# Mutating a minibinder against a bacterial SRPBCC family protein

The binder covered a largely hydrophobic surface of its target, a bacterial SRPBCC family protein. The site comprised a helical stretch rich in leucine and methionine and the adjoining strands, with several charged side chains among them. All structures and binding outcomes described here came from computation, and none was measured.

Target sequence: MIVDAQVTIQAPRAAVWAAVADIEHSASMVSGILGIEIVERPAVGLTGLRRRETRDFFGKPATVEKWITEAAEGAYYRTRAESDGCVFLATMQVVDGADGTTILSTVHDSQPVNLGARLMMLPMGLLFKRVARKALRRDIRAAVEEPGRHAIH

Starting binder sequence: GLSKAEQYAVVAYFVLEMLEDPKEKKEVLAELEKLAKENGFYDPNIKISVSDKGEISVKNENMSEEEFKKKVKEKADKMKKFGISMQN

Predicted structure:
């Protein structure tokens, strides 16, 4: 199942890239991230970066491990996670927009390997589309356009 | 255990609970029912409804609403981890 979202940000591509590629600072930008622990850091670039991400989801924290499988500096990175019979693949991409703006987009591909995962993925995907749009528009865009004024929820 | 339709309905209930806007809950409920029918997870004997105030109710001939909500709570941690894994 594929879910995508995008937002236009009033900043140059390099500035947007610097914000989204700084994995540790994403905890201060994105509502609901309680903390990020870097488990493995590559010597160069983002490929191979592995993190444990703790989030508050409706009043109870949970931790998920994620790792970057592919990256092109200044353009995109891909993240993989695995949970409950599903493989999650996410691409974060930045492209030049009009008049010095940037289009920030995410594409999420959730791949269930069994019936139980499919039963969970289909309804959760409807919720997730709304969460992804909110994260782009309320958290990331605001943090890049107005540093130090973003809200944490 | 639970039938496929019951398992789907538990996750659907969780999804509706996470939404705040009553109009959005009703829209998503319609989408959830469409997905259930398209994927063979629909059971007409399981009825989920959303009031104009956003209150969610469930009617199932095989399980009380109390039992149903207990199943939602039992699956909550798994659904939360799943939802977190779907995020960047």

The 88-residue binder laid its first two helices mainly against the target's helical stretch, from L115 to R130. Its third helix and C-terminal tail reached between that stretch and the strands carrying target F57 and F88. Each round mutated the working design, meaning the best one so far, and was compared with it.

## Round 1: Y to F at position 8, K to R at position 78, S to A at position 85

Binder Y8, in the first helix, rested on target L119 and P123. In the third helix, K78 touched target D84 and M120, and S85 touched target F88. The triple mutant outperformed the start in silico and became the working design.

F8 kept the same partners, R78 added a salt bridge to target D84, and A85 reached target V64 as well as F88. The new charge pair and the removal of two hydroxyls from greasy surroundings may each have helped, but their effects were not separated.

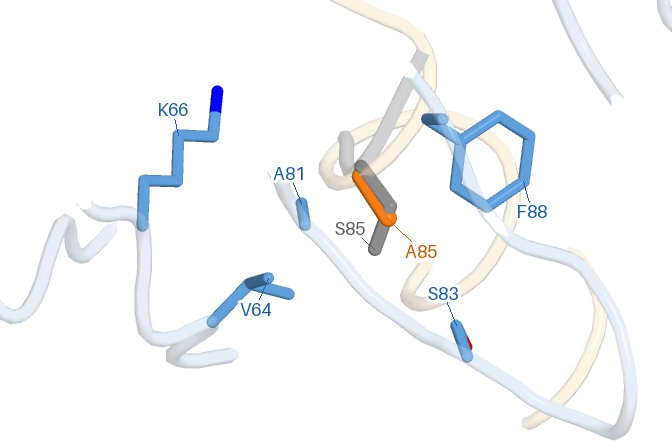
S to A at position 85 near target V64 and F88, with the old side chain gray, the new one orange and target residues blue. Each close-up shows one of several predicted models, with close polar atoms joined by dashes; some don't hold up in repeat predictions, and the text doesn't count them.

## Round 2: M to Q at position 18

M18, in the binder's first helix, lay against target F58 and L127. Predicted binding was essentially unchanged, and the mutation was not kept. Glutamine touched both residues too, suggesting that a polar chain of similar length could stand in here.

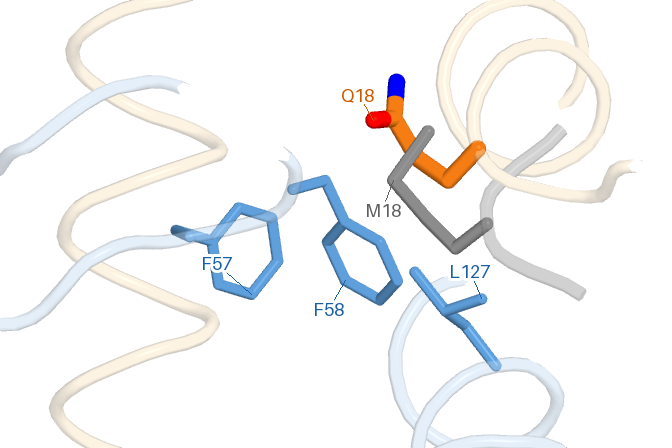
M to Q at position 18, beside target F57, F58 and L127.

## Round 3: K to Y at position 4, L to K at position 35, A to I at position 85

Near the binder's N-terminus, K4 touched target L115. L35 in the second helix met target L122 and L126, and A85 met target V64 and F88. This variant ranked lower and was dropped.

Y4 added target L119, K35 kept both leucines, and I85 added target S83. A charge beside leucines or a branched side chain against the strands could have been costly, though neither was tested alone.

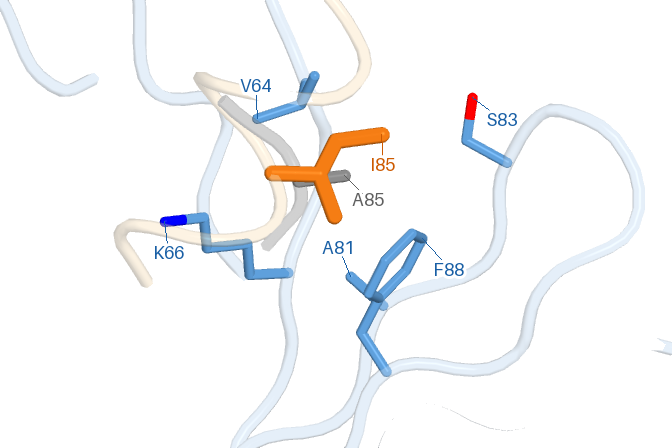
A to I at position 85, with target V64, S83 and F88.

## Round 4: K to I at position 4, N to Y at position 39, N to F at position 88

Binder K4 contacted target L115, and N39 in the second helix contacted target L122. The terminal N88 only grazed the target. The mutant ranked about level with the working design, which stayed in place.

I4 added target L119, and Y39 remained on target L122. F88 settled among target residues including M92, L136 and I140, yet the extra hydrophobic contact brought no net predicted gain.

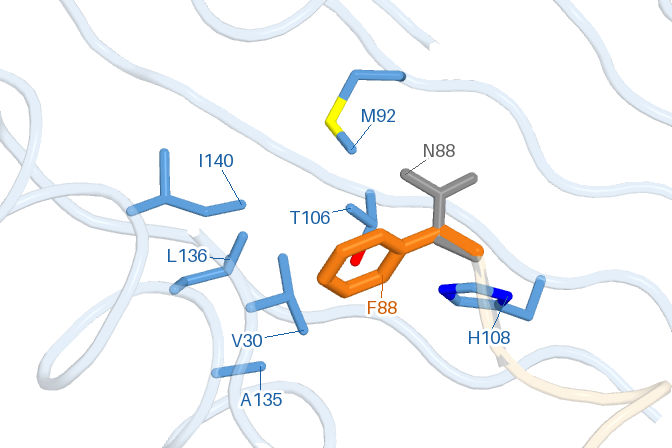
N to F at position 88, among target M92, H108, L136 and I140.

## Round 5: F to Y at position 82, Q to I at position 87

F82, in the binder's third helix, sat among target D84, C86, F88, M120, M121 and M124. Q87 in the tail hydrogen-bonded to target R55 and touched target F128. Predicted binding was reduced, so neither mutation was kept.

Y82 hydrogen-bonded to the backbone of target A117 but lost target D84. I87 gave up the hydrogen bond to target R55 and reached target V131. Either that lost bond or a hydroxyl in a mostly nonpolar pocket might explain the decline.

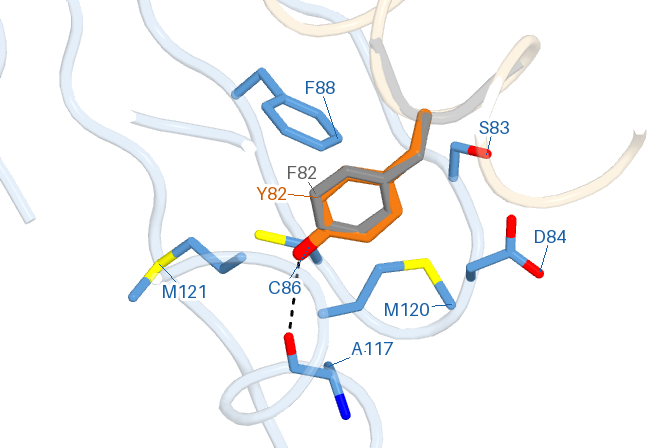
F to Y at position 82, near target F88, A117 and M121.

## Round 6: F to I at position 82

This time binder F82 alone was replaced, in its pocket between the target's strands and methionines. The mutant underperformed in silico and was set aside. I82 lost contact with target C86 and M121, probably because a shorter, branched side chain could not fill the space occupied by the ring.

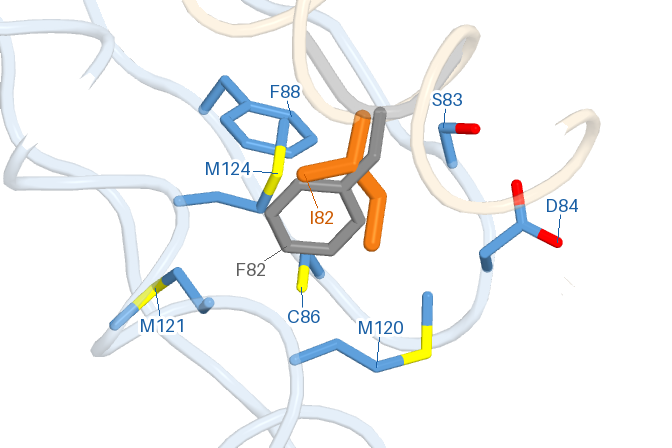
F to I at position 82, with target C86, F88, M120 and M121.

## Round 7: K to Y at position 4, F to I at position 82

The same pocket mutation was paired with replacement of binder K4, which lay on target L115. The pair was expected to reduce affinity and was discarded. Y4 touched only target L115, while I82 again missed target C86 and M121. Given round 6, losing the ring was the likelier cause.

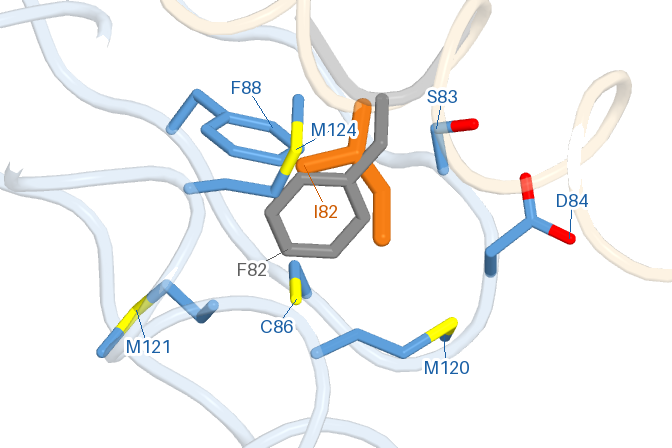
F to I at position 82, surrounded by target C86, F88, M121 and M124.

## Round 8: K to P at position 4

Binder K4, the neighbor of target L115, was now mutated by itself. The ranking hardly moved, and lysine stayed. P4 touched target L119 instead. Proline is often tolerated in a helix's first turn, which may explain why it cost nothing evident.

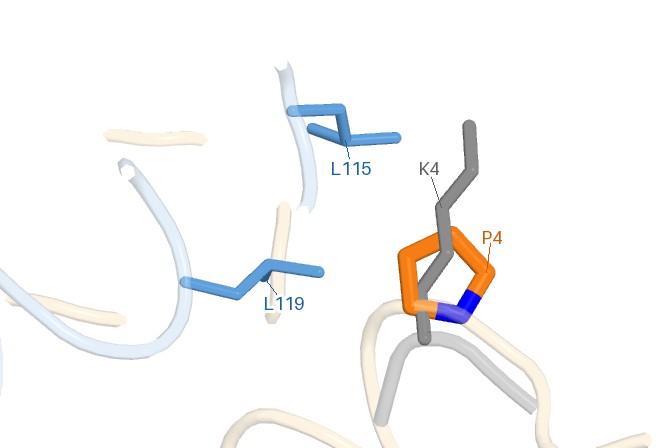
K to P at position 4, beside target L115 and L119.

## Round 9: I to V at position 84, A to Q at position 85

Late in the third helix, binder I84 lay on target R55, F57, A62 and V64, while A85 met target V64 and F88. Predicted binding remained about the same, and the working design was retained.

Both new side chains kept those partners. Position 85 thus appeared able to accept a longer, flexible residue, at least beside a smaller one at 84.

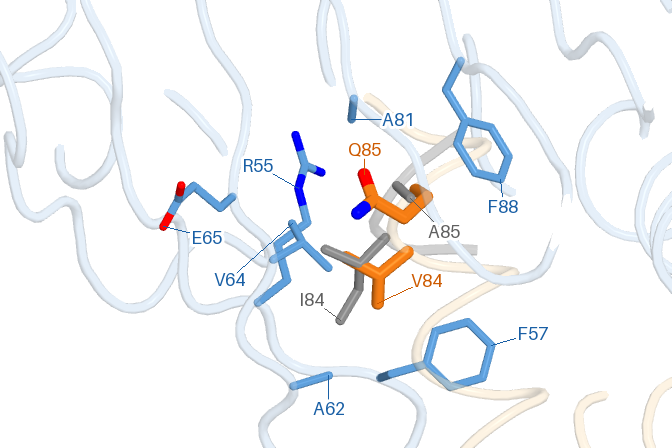
I to V at position 84 and A to Q at position 85, near target F57, V64 and F88.

## Round 10: V to W at position 15

V15, in the binder's first helix, nestled against target P123, M124 and L127. The mutant ranked far lower and was rejected.

W15 kept those partners and hydrogen-bonded to the backbone of target M120. However, binder V11 and F14 lost target M124, and binder M18 lost target F58. The bulky indole probably disrupted a close fit between the helices.

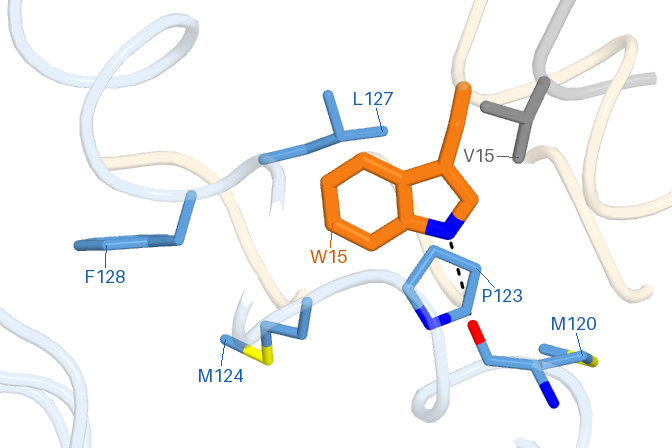
V to W at position 15, against target P123, M124 and L127.

## Round 11: V to W at position 11, L to I at position 32, K to F at position 80

One residue changed in each binder helix. V11 had touched target M120, P123 and M124, L32 had touched target P123 and L126, and K80 had touched target F57. Together the mutations underperformed in silico, and none was carried forward.

W11 traded target M124 for L119, I32 only brushed target L126, and F80 added target K60. Poorer packing along the target's helical stretch was a plausible cause, with no single mutation shown to be responsible.

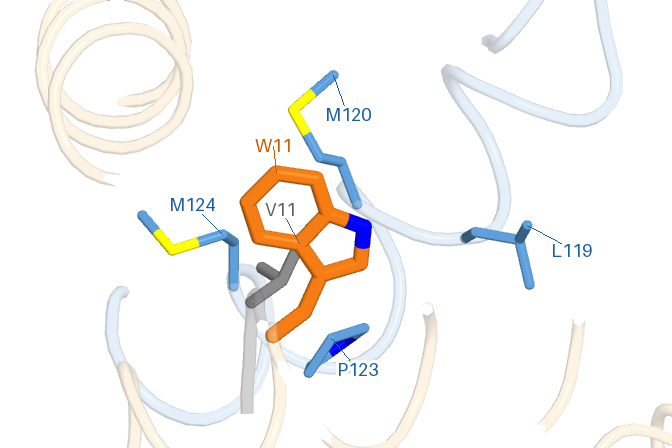
V to W at position 11, with target L119, M120, P123 and M124.

## Round 12: D to Q at position 77

D77, in the binder's third helix, formed a salt bridge with target K60. The mutation was expected to leave affinity much as it was and was not adopted. Q77 hydrogen-bonded to the backbone of target P61 instead, so either the bridge mattered little or the new bond compensated.

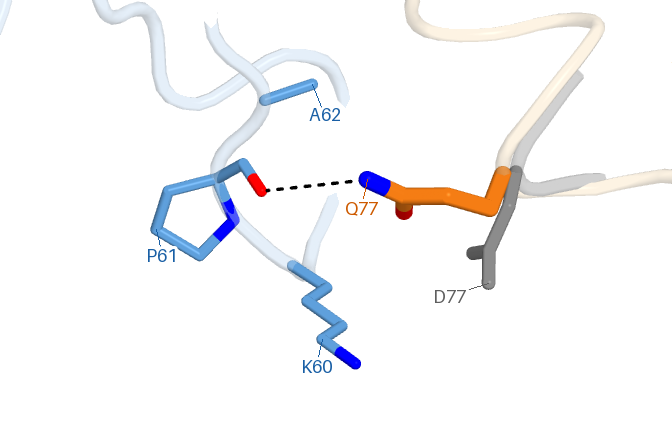
D to Q at position 77, near target K60, P61 and A62.

## Round 13: G to F at position 83

Binder G83, in the third helix, made only glancing contact with target M124. Predicted binding was improved, and this mutant became the working design.

The new ring met target F57, M124, L127 and F128, apparently filling a hydrophobic space between strand and helix. Replacing flexible glycine may also have steadied the binder's helix.

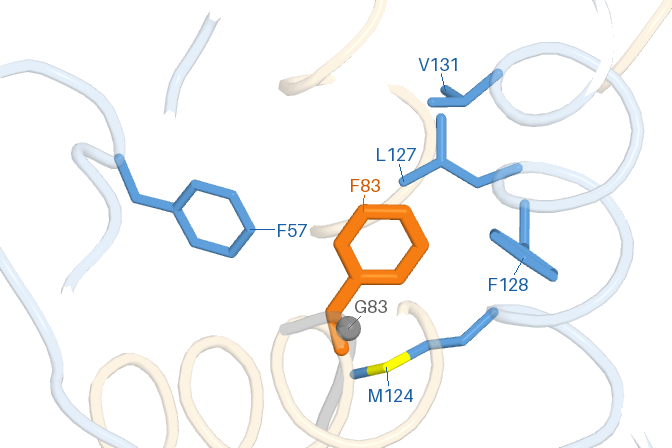
G to F at position 83, among target F57, M124, L127 and F128.

## Round 14: F to Y at position 82

Binder F82, now beside F83, still occupied the pocket lined by target C86, F88 and three methionines. Tyrosine ranked lower, so phenylalanine remained.

Y82 kept every partner and hydrogen-bonded to the backbone of target M121. That bond probably failed to repay the cost of taking a hydroxyl out of water, a reading that also fitted round 5.

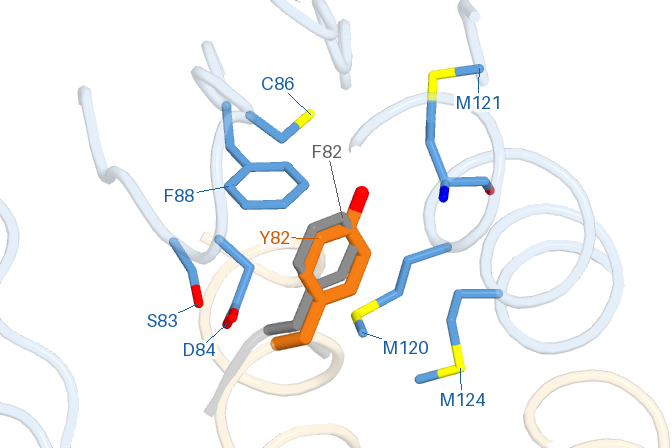
F to Y at position 82, with target C86, F88, M120, M121 and M124.

## Round 15: E to R at position 24, F to D at position 83

E24, in the binder's second helix, formed a salt bridge with target R130, and F83 lay among target F57, M124, L127 and F128. Predicted binding was greatly reduced, and the variant was abandoned.

The binder could not be placed reliably on the target, leaving no new contacts to interpret. An arginine facing target R130 and a carboxylate in a hydrophobic space were both plausible causes.

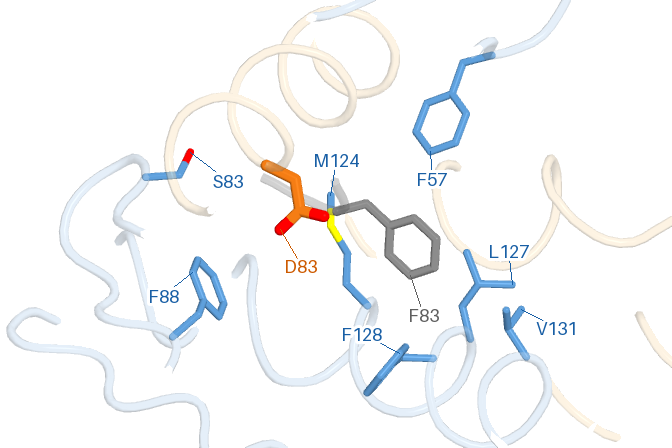
F to D at position 83, overlaid on the earlier design's pose near target F57, M124 and F128.

## Round 16: M to R at position 86

At the end of the third helix, binder M86 touched target F88, M121, M124, G125 and F128. The mutant underperformed by a wide margin in silico and was not kept.

R86 hydrogen-bonded to target S110 and retained both aromatic partners, but lost target M121, M124 and G125. Placing a charge in this nonpolar site likely cost much more than one hydrogen bond returned.

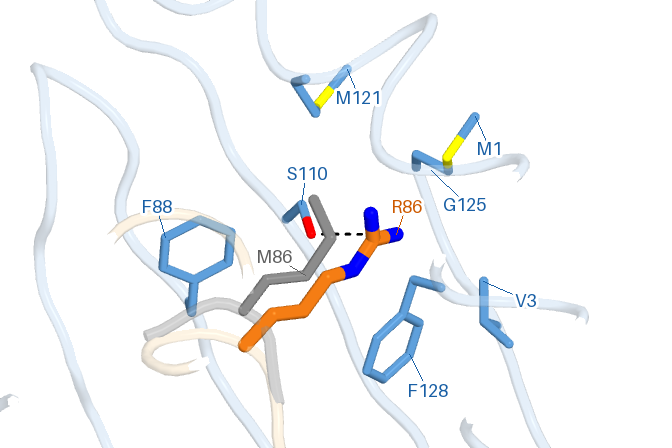
M to R at position 86, near target F88, S110, M121 and F128.

## Round 17: K to Q at position 70, K to R at position 80

Both lysines lay in the binder's third helix. K70 had no consistent target contact, while K80 leaned on target F57. The double mutant ranked higher and became the working design.

Q70 likewise lacked a steady partner. R80 kept target F57 and added target K60, although this brought two positive charges close together. The contacts did not explain the gain.

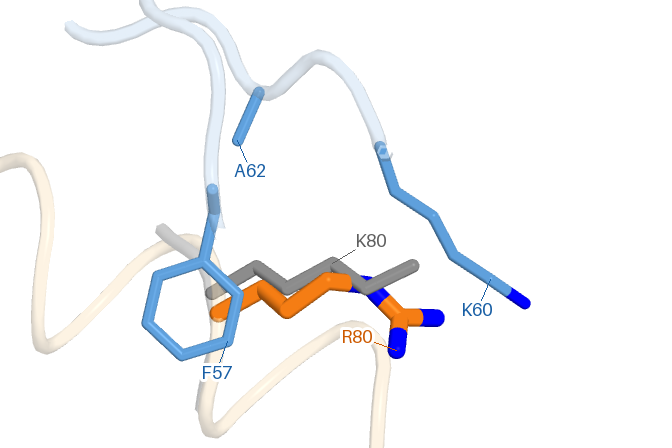
K to R at position 80, beside target F57, K60 and A62.

## Round 18: M to F at position 79, A to V at position 85

In the third helix, binder M79 touched target M124 and A85 touched target F88. These mutations were expected to reduce affinity and were left out.

F79 added target M120, and V85 added target V64, A81 and S83. Meanwhile, binder F82 lost target S83 and binder I84 lost target V64. Valine may have displaced its neighbors, though an effect of F79 could not be excluded.

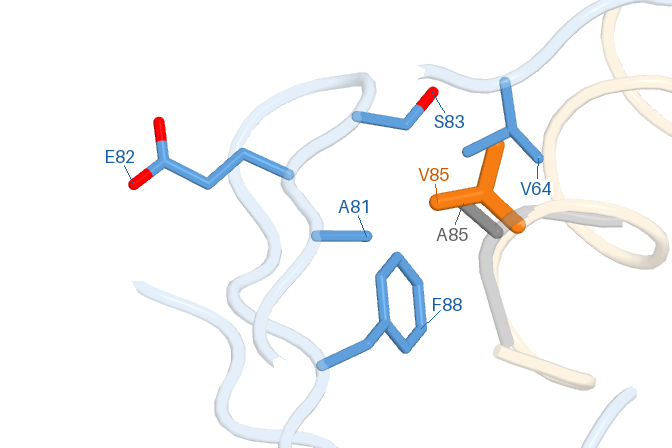
A to V at position 85, with target V64, A81, S83 and F88.

## The final design

The working design from round 17 was the best overall and ranked far higher than the start. It carried Y to F at position 8, K to Q at position 70, K to R at positions 78 and 80, G to F at position 83, and S to A at position 85. Its interface was predicted with confidence.

Final binder sequence: GLSKAEQFAVVAYFVLEMLEDPKEKKEVLAELEKLAKENGFYDPNIKISVSDKGEISVKNENMSEEEFKQKVKEKADRMRKFFIAMQN

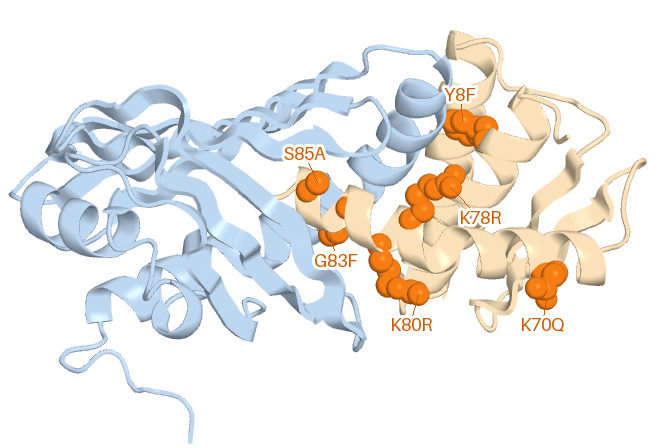
The whole final complex, with the target pale blue, the binder pale orange and side chains that differ from the start as orange spheres.

## What this target wanted from a binder

The predictions favored a hydrophobic cluster on the binder's third helix, set between the target's strands and helical stretch. Phenylalanine suited position 82 better than isoleucine or tyrosine. Phenylalanine at 83 gave the only gain traced to a single mutation, and methionine at 86 was strongly preferred to arginine. Alanine or glutamine was accommodated at 85, whereas β-branched residues there appeared only in lower-ranked combinations.

Along the target's helical stretch, the favored design used compact nonpolar side chains: valine at binder position 15 and, less certainly, valine at 11 and leucine at 32 and 35. Around this core, binder E24, E27 and E31 paired with target R130, and binder R78 with target D84, although none was tested alone. Binder positions 4, 18, 39, 77 and 88 accepted some substitutions with little predicted effect.

The predictions argued against tryptophan where the helices already fitted closely, and against hydroxyls or charges within the hydrophobic cluster. At binder positions 15, 82 and 86, mutants ranked lower despite gaining a hydrogen bond, which suggested that matching the site's shape and nonpolar character mattered more than adding contacts.